Substitutions in a minibinder against a Nocardia huaxiensis DUF4254 domain-containing protein

The target, a DUF4254 domain-containing protein: MKLSSELWADHRRRRLEPPAPTESAFPTGEALLSAIRNHHIDDHPLTRYANKLGTVHRLLLKIPGTRTMLGIERVELIHAIDSWARTGDPTRQSCGSLGARIDLIAETQVRAYHLLMSEDPGDPRVHAAWHDLAQLVDDYTCATAESAS

The starting binder, 70 residues long: QPPSLRFYNLLKWFLRIWDQFLRYAKGDPKLRRDFEKLKNLFARVQETGKRADGKKFVKAGEALKEEMDQ

A model of the two together, with the target as the first chain:
Amino acid sequence: MKLSSELWADHRRRRLEPPAPTESAFPTGEALLSAIRNHHIDDHPLTRYANKLGTVHRLLLKIPGTRTMLGIERVELIHAIDSWARTGDPTRQSCGSLGARIDLIAETQVRAYHLLMSEDPGDPRVHAAWHDLAQLVDDYTCATAESAS
Amino acid sequence: QPPSLRFYNLLKWFLRIWDQFLRYAKGDPKLRRDFEKLKNLFARVQETGKRADGKKFVKAGEALKEEMDQ
Repeated sequence: MKLSSELWADHRRRRLEPPAPTESAFPTGEALLSAIRNHHIDDHPLTRYANKLGTVHRLLLKIPGTRTMLGIERVELIHAIDSWARTGDPTRQSCGSLGARIDLIAETQVRAYHLLMSEDPGDPRVHAAWHDLAQLVDDYTCATAESAS
Repeated sequence: QPPSLRFYNLLKWFLRIWDQFLRYAKGDPKLRRDFEKLKNLFARVQETGKRADGKKFVKAGEALKEEMDQ
């Protein structure tokens, strides 16, 4: 128990130092997008799950024959995110299915990038995909800002 | 005014330029070529995440906006 109480005491003492990232804070939409793109993955469970969801969705586009196995991994990741939201600080529970939300962000970013590189930007499907991504990130930001009150 | 270089802000700014292009400029071959260049710079920003690529994207986007305005 000393490690748990030591961690909580350290939290109180750090008011004069820059705060280290904590698992109780939601990552920003920017951090999620960076993790999904496999650029920078913070030491936060949600950015790690988002990175894995990005990989799942890229593989689903590339290797259709693994759809069942990747679908199972996708569902497990969604459940892991939702479990994180349920078992932690009460401030994490205002998002509905946070897992489904982050999964949809990852799916949409992967699809939008694919369309950008493979289709004519005059095709309205390409613009709509990127618009959908921006809206999903706005929705995530609003939902998690309310929780962090 | 130019957007901040965070990817999300670049995306929202790009969407506004893209909407203007679709409404007013997609029929102009020169503007289509310039938009294609802008799109490729946006893709590079997404791929690299580098500040320098964001600056190149913003510069090209400002130029295209000015060109589409007349």

The site was mostly helical, with a hydrophobic middle formed by target Leu33, Leu116, Trp130, Leu133 and Ala134. The binder's first helix laid Phe7, Tyr8, Leu11, Leu15, Trp18 and Leu22 along it, from target Glu30 and Asp138 at one end to the Pro121 loop at the other. The second helix placed Phe42 on target Trp130, and Gln46 and Glu47 among target Arg37, His39 and Tyr113.

All structures and changes in binding described here were computed, not measured. Each step made a substitution in the baseline, meaning the best design up to that point, and was compared with it.

Step 1. Glu47→Phe was predicted to be strongly unfavorable for binding. In helix 2, the glutamate had rested against target Tyr113 and hydrogen-bonded to it, while its backbone bonded to target His39. With phenylalanine the binder changed position, and the ring only grazed target Gly29, Glu30 and Val137. Phenylalanine cannot replace the carboxylate as a hydrogen-bond acceptor, so that polar link may have helped to orient the helix. The starting design remained the baseline.

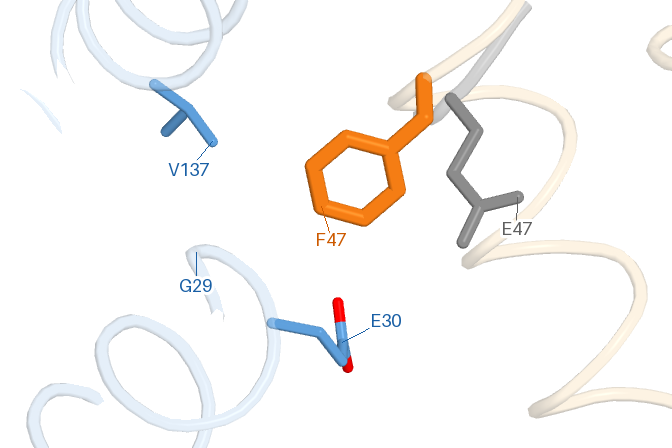
Glu47→Phe near target Gly29, Glu30 and Val137, with the old binder laid onto the new pose, the old side chain gray, the new one orange and target residues blue. Throughout, dashed lines are the polar contacts of just the one model drawn; the text counts only contacts that most of the models share.

Step 2. With Leu15→Gln, affinity for the target was expected to fall sharply. This helix 1 leucine had nestled against target His127, Trp130 and His131, and the glutamine variant could not be placed reliably on the target. Burying an amide among those rings probably cost more in lost hydration than it returned, and the leucine stayed.

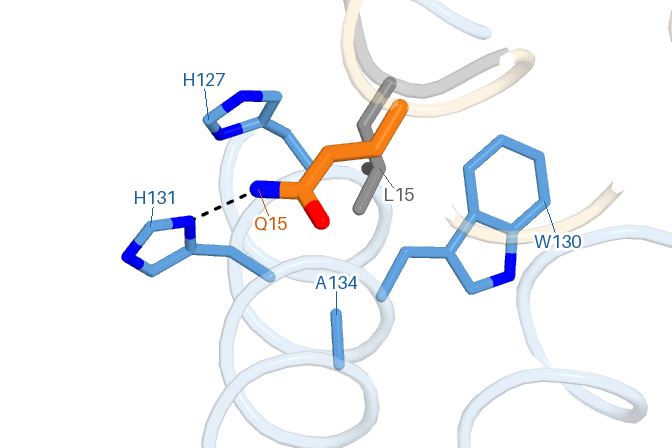
Leu15→Gln with target His127, Trp130, His131 and Ala134.

Step 3. Predicted binding after Phe7→Trp was reduced. Near the start of helix 1, the phenylalanine had lain against target Leu33 and Arg37, its backbone bonded to Glu30. Tryptophan kept all of this and reached target Leu16 and Trp130, while binder Leu5 and Gly49 gained main-chain hydrogen bonds to target Glu17 and Leu16, respectively. These added contacts did not explain the decline, and the substitution was dropped.

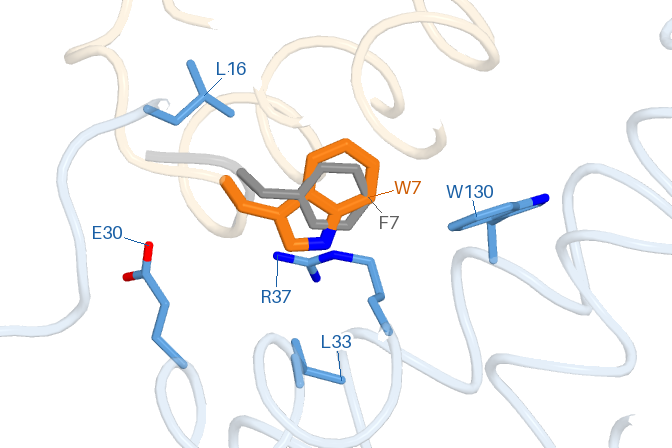
Phe7→Trp with target Leu16, Glu30, Leu33, Arg37 and Trp130, the old binder superposed on the new pose.

Step 4. In the presence of Ala43→Leu, modelled binding appeared greatly diminished. The alanine, in helix 2, had only brushed target Tyr113, Leu116 and Met117, and with leucine no dependable binding position emerged. Light contact need not mean an empty pocket: there was probably room for a methyl group but not for a longer, branched side chain. Alanine was retained.

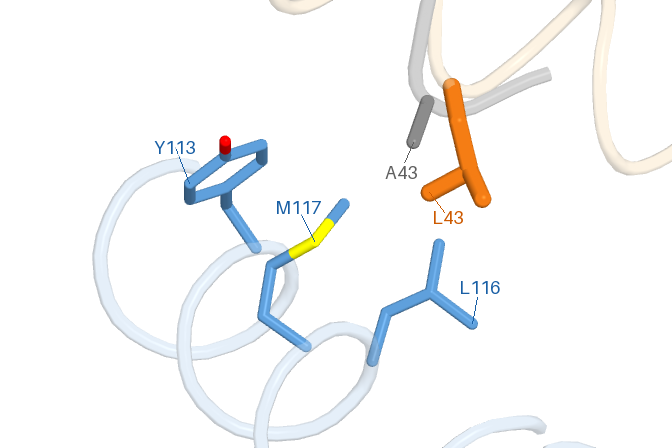
Ala43→Leu beside target Tyr113, Leu116 and Met117.

Step 5. According to the structural model, Asp19→Ala increased binding to the target. Both side chains made only glancing contact with target His127 from helix 1. The gains lay elsewhere, as the backbone of binder Leu15 hydrogen-bonded to that histidine and binder Arg32 formed a salt bridge with target Asp120. Alanine favors a helix more than aspartate does and carries no charge to desolvate, either of which may have helped the binder settle. This design became the baseline.

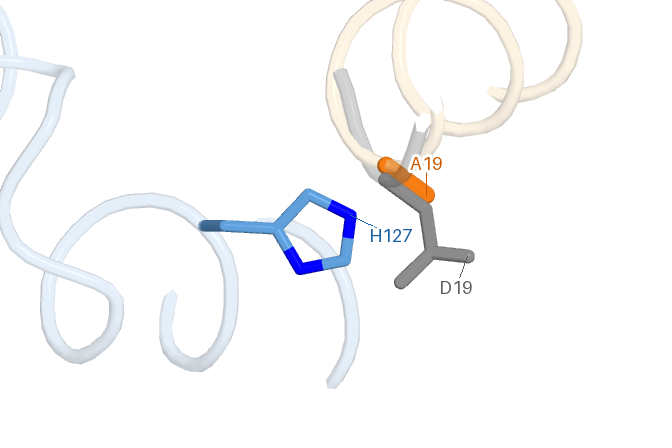
Asp19→Ala beside target His127.

Step 6. Tyr8→Trp was computed to be unfavorable for binding. The helix 1 tyrosine had leaned on target Val137 and hydrogen-bonded to Asp138. Tryptophan spread over target Leu33, Ala134, Val137 and Asp138 but lost that hydrogen bond, and binder Leu11 came away from target Leu133 and Ala134. The larger ring seemed to sacrifice a useful polar contact while disturbing its neighbor, and it was not kept.

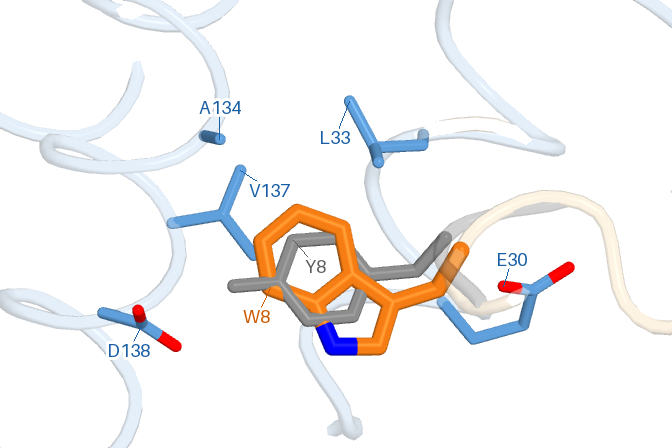
Tyr8→Trp with target Glu30, Leu33, Ala134, Val137 and Asp138.

Step 7. With Arg6→Thr, affinity was expected to stay about where it was. The arginine, in the loop before helix 1, had rested against target Glu30, and threonine did likewise. A positive charge therefore seemed unnecessary here despite the acidic partner. The baseline did not change.

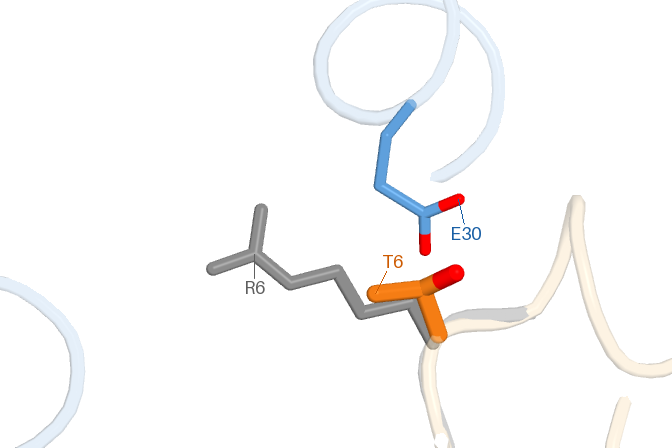
Arg6→Thr next to target Glu30.

Step 8. Predicted binding after Glu36→Ala was essentially unchanged. The helix 2 glutamate had just skimmed target Pro121, and alanine made no lasting contact. This side chain probably had little to contribute in the first place, and the substitution was not carried forward.

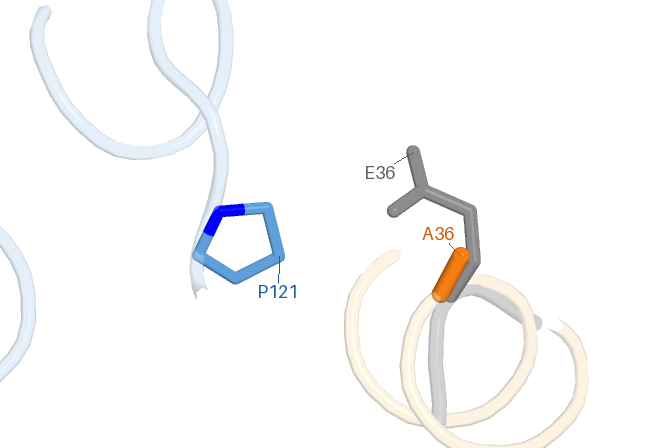
Glu36→Ala near target Pro121.

Step 9. In the presence of Arg6→Lys, modelled binding appeared unaffected. Lysine preserved both the charge and the contact with target Glu30, and binder Lys39 came to lie against target Pro121 without evident benefit. Together with the threonine result, this suggested a tolerant loop position. Arginine stayed in the baseline.

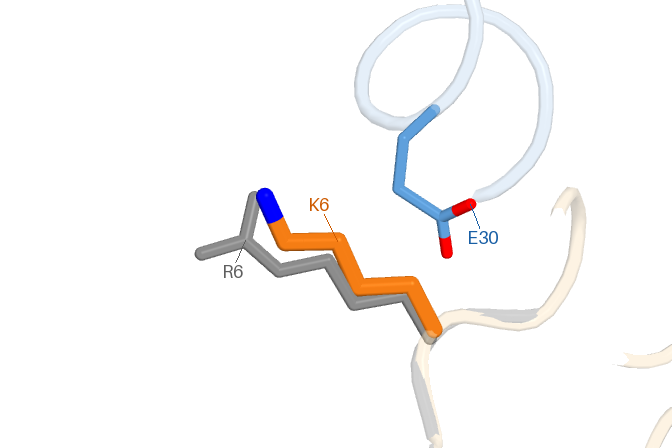
Arg6→Lys next to target Glu30.

Step 10. According to the structural model, Phe42→Ile greatly decreased binding. The phenylalanine had reached from helix 2 to target Leu116 and Trp130, whereas the isoleucine variant found no convincing seat on the target. Hydrophobicity alone was apparently insufficient, perhaps because a shorter, β-branched side chain could not cover the same surface as a flat ring. Phenylalanine was kept.

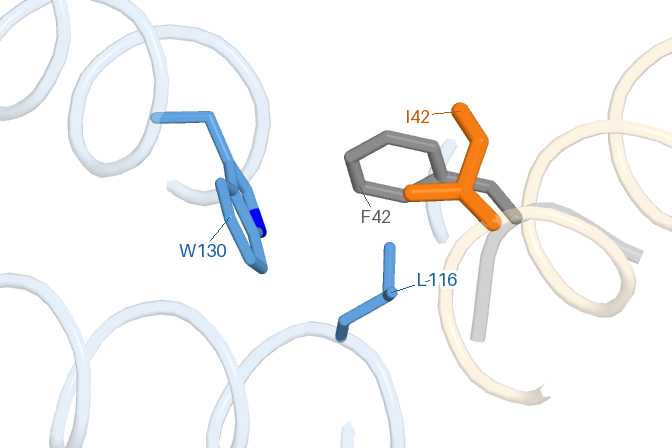
Phe42→Ile with target Leu116 and Trp130, the variant laid onto the earlier design's pose.

Step 11. Glu36→Ser was predicted to be neutral for binding. Like alanine, serine gave up the faint contact with target Pro121 and found no steady replacement. The salt bridge from binder Arg32 to target Asp120 also disappeared, at no apparent cost. The baseline stood.

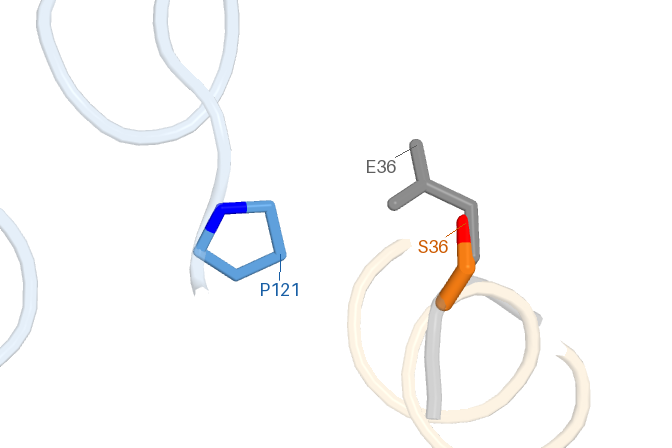
Glu36→Ser near target Pro121.

Step 12. With Arg32→Lys, affinity was expected to drop steeply. Lysine at this helix 2 position lost the salt bridge to target Asp120 and made no persistent contact. The binder also moved: its Lys39 met target Pro121, but its Arg6 and Phe7 lost their contacts with target Glu30, and Phe7 left target Arg37. Since the bridge had been dispensable in step 11, the wider displacement was the likelier cause, though the contacts did not reveal why lysine provoked it. Arginine was retained.

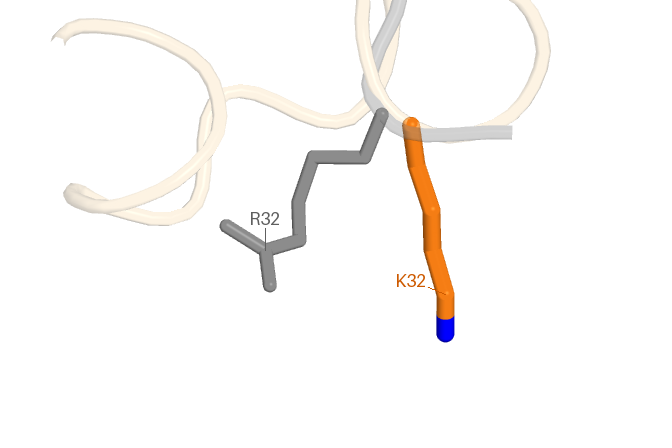
Arg32→Lys with the old binder laid onto the new pose and no target residue near enough to draw.

Step 13. Predicted binding after Tyr8→His was about the same. Histidine preserved the hydrogen bond to target Asp138 and the backbone bond to Glu30, and sat against target Ala134 and Val137. Set beside tryptophan, it suggested that a modest ring able to bond to the aspartate mattered more than a large surface. With no clear gain, tyrosine stayed.

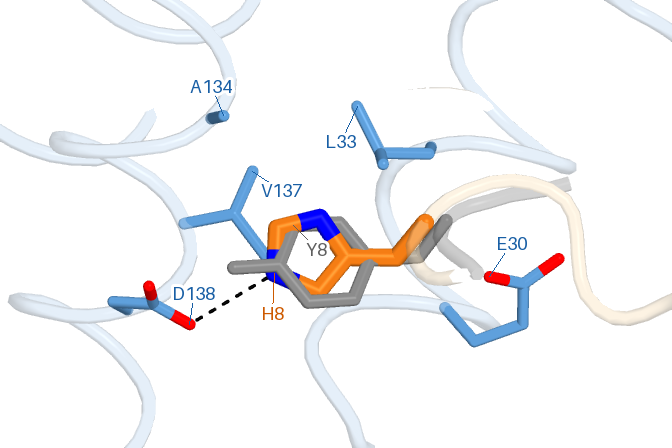
Tyr8→His with target Glu30, Leu33, Ala134, Val137 and Asp138.

Step 14. In the presence of Gln46→Tyr, modelled binding appeared enhanced. The helix 2 glutamine had lain against target Arg37 and Tyr113, its backbone bonded to His39. Tyrosine kept these contacts, extended to target Gln109 and Trp130, and bonded through its backbone to Arg37 as well. The rigid ring probably filled this part of the site more completely, outweighing the loss of contact between binder Arg6 and target Glu30 and between binder Arg32 and target Asp120. Tyr46 joined Ala19 in the baseline.

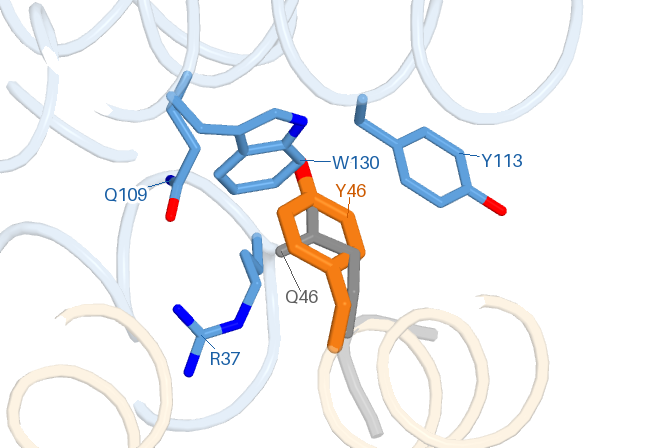
Gln46→Tyr among target Arg37, Gln109, Tyr113 and Trp130.

Step 15. According to the structural model, Glu36→Tyr left binding much as it was. Where glutamate had hardly reached target Pro121, tyrosine lay against it and hydrogen-bonded to target Asp120. Such contacts at the rim may gain little over contacts with water, consistent with the indifference to alanine and serine here. The substitution was not adopted.

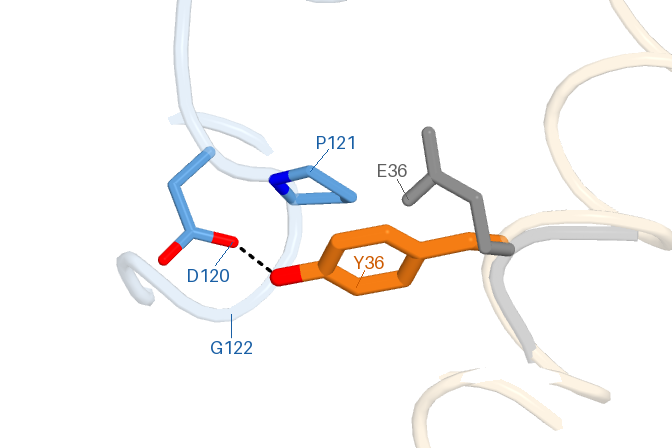
Glu36→Tyr with target Asp120, Pro121 and Gly122.

Step 16. Phe7→Leu was computed to be neutral for binding. Leucine held the contacts with target Glu30 and Arg37 but no longer reached Leu33. Among other adjustments, binder Tyr46 gained a hydrogen bond to target Gln109, while binder Leu11 and Phe42 drew away from target Leu133 and Leu116, respectively. Gains and losses may have cancelled, and phenylalanine remained.

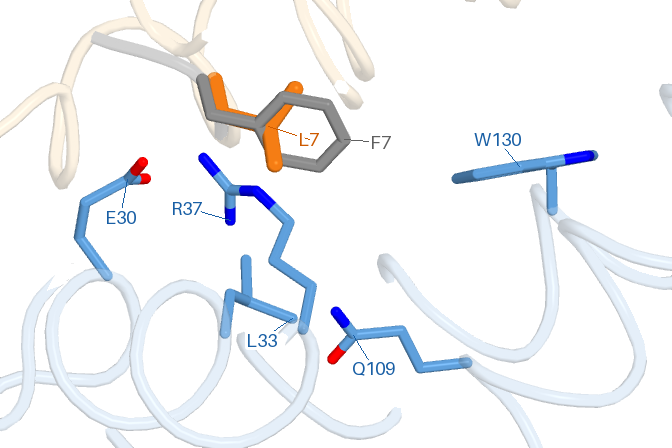
Phe7→Leu with target Glu30, Leu33, Arg37, Gln109 and Trp130.

The best design overall was that of step 14, carrying Asp19→Ala + Gln46→Tyr, and it was predicted to bind far better than the starting design.

Its sequence: QPPSLRFYNLLKWFLRIWAQFLRYAKGDPKLRRDFEKLKNLFARVYETGKRADGKKFVKAGEALKEEMDQ

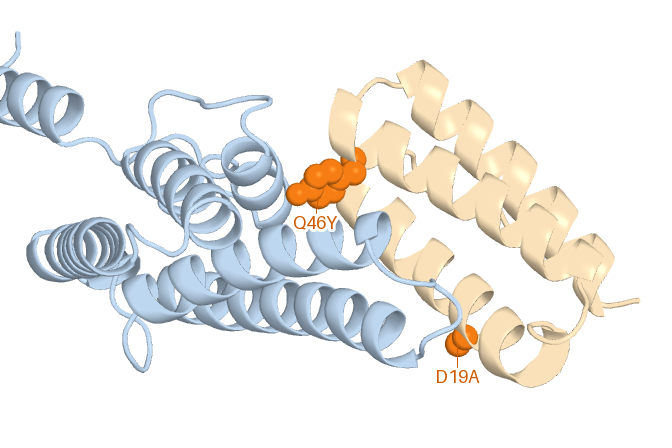
The whole final complex, with the target pale blue, the binder pale orange and the side chains from Asp19→Ala + Gln46→Tyr as orange spheres.

The predictions favored a binder that surrounded target Trp130 with nonpolar and aromatic side chains, here Leu11, Leu15, Trp18, Phe42 and Tyr46. They preferred leucine to glutamine at binder position 15, phenylalanine to isoleucine at 42 and tyrosine to glutamine at 46. Binder Leu11 and Trp18 were never varied, so their importance rested on the modelled contacts alone, as did that of Leu22 and of the salt bridge from Lys12 to target Asp138.

Around that core, the predictions favored polar partners: tyrosine or histidine at binder position 8 for target Asp138, and glutamate at 47 for target Tyr113. They also preferred alanine at binder positions 19 and 43 and, for less obvious reasons, arginine at 32. Position 7 accepted phenylalanine or leucine, and positions 6 and 36 tolerated everything tried. The changes to avoid, by these predictions, were a polar side chain at 15, loss of the ring at 42, added bulk at 43, phenylalanine at 47, lysine at 32 and tryptophan at 7 or 8, even though it touched more of the target.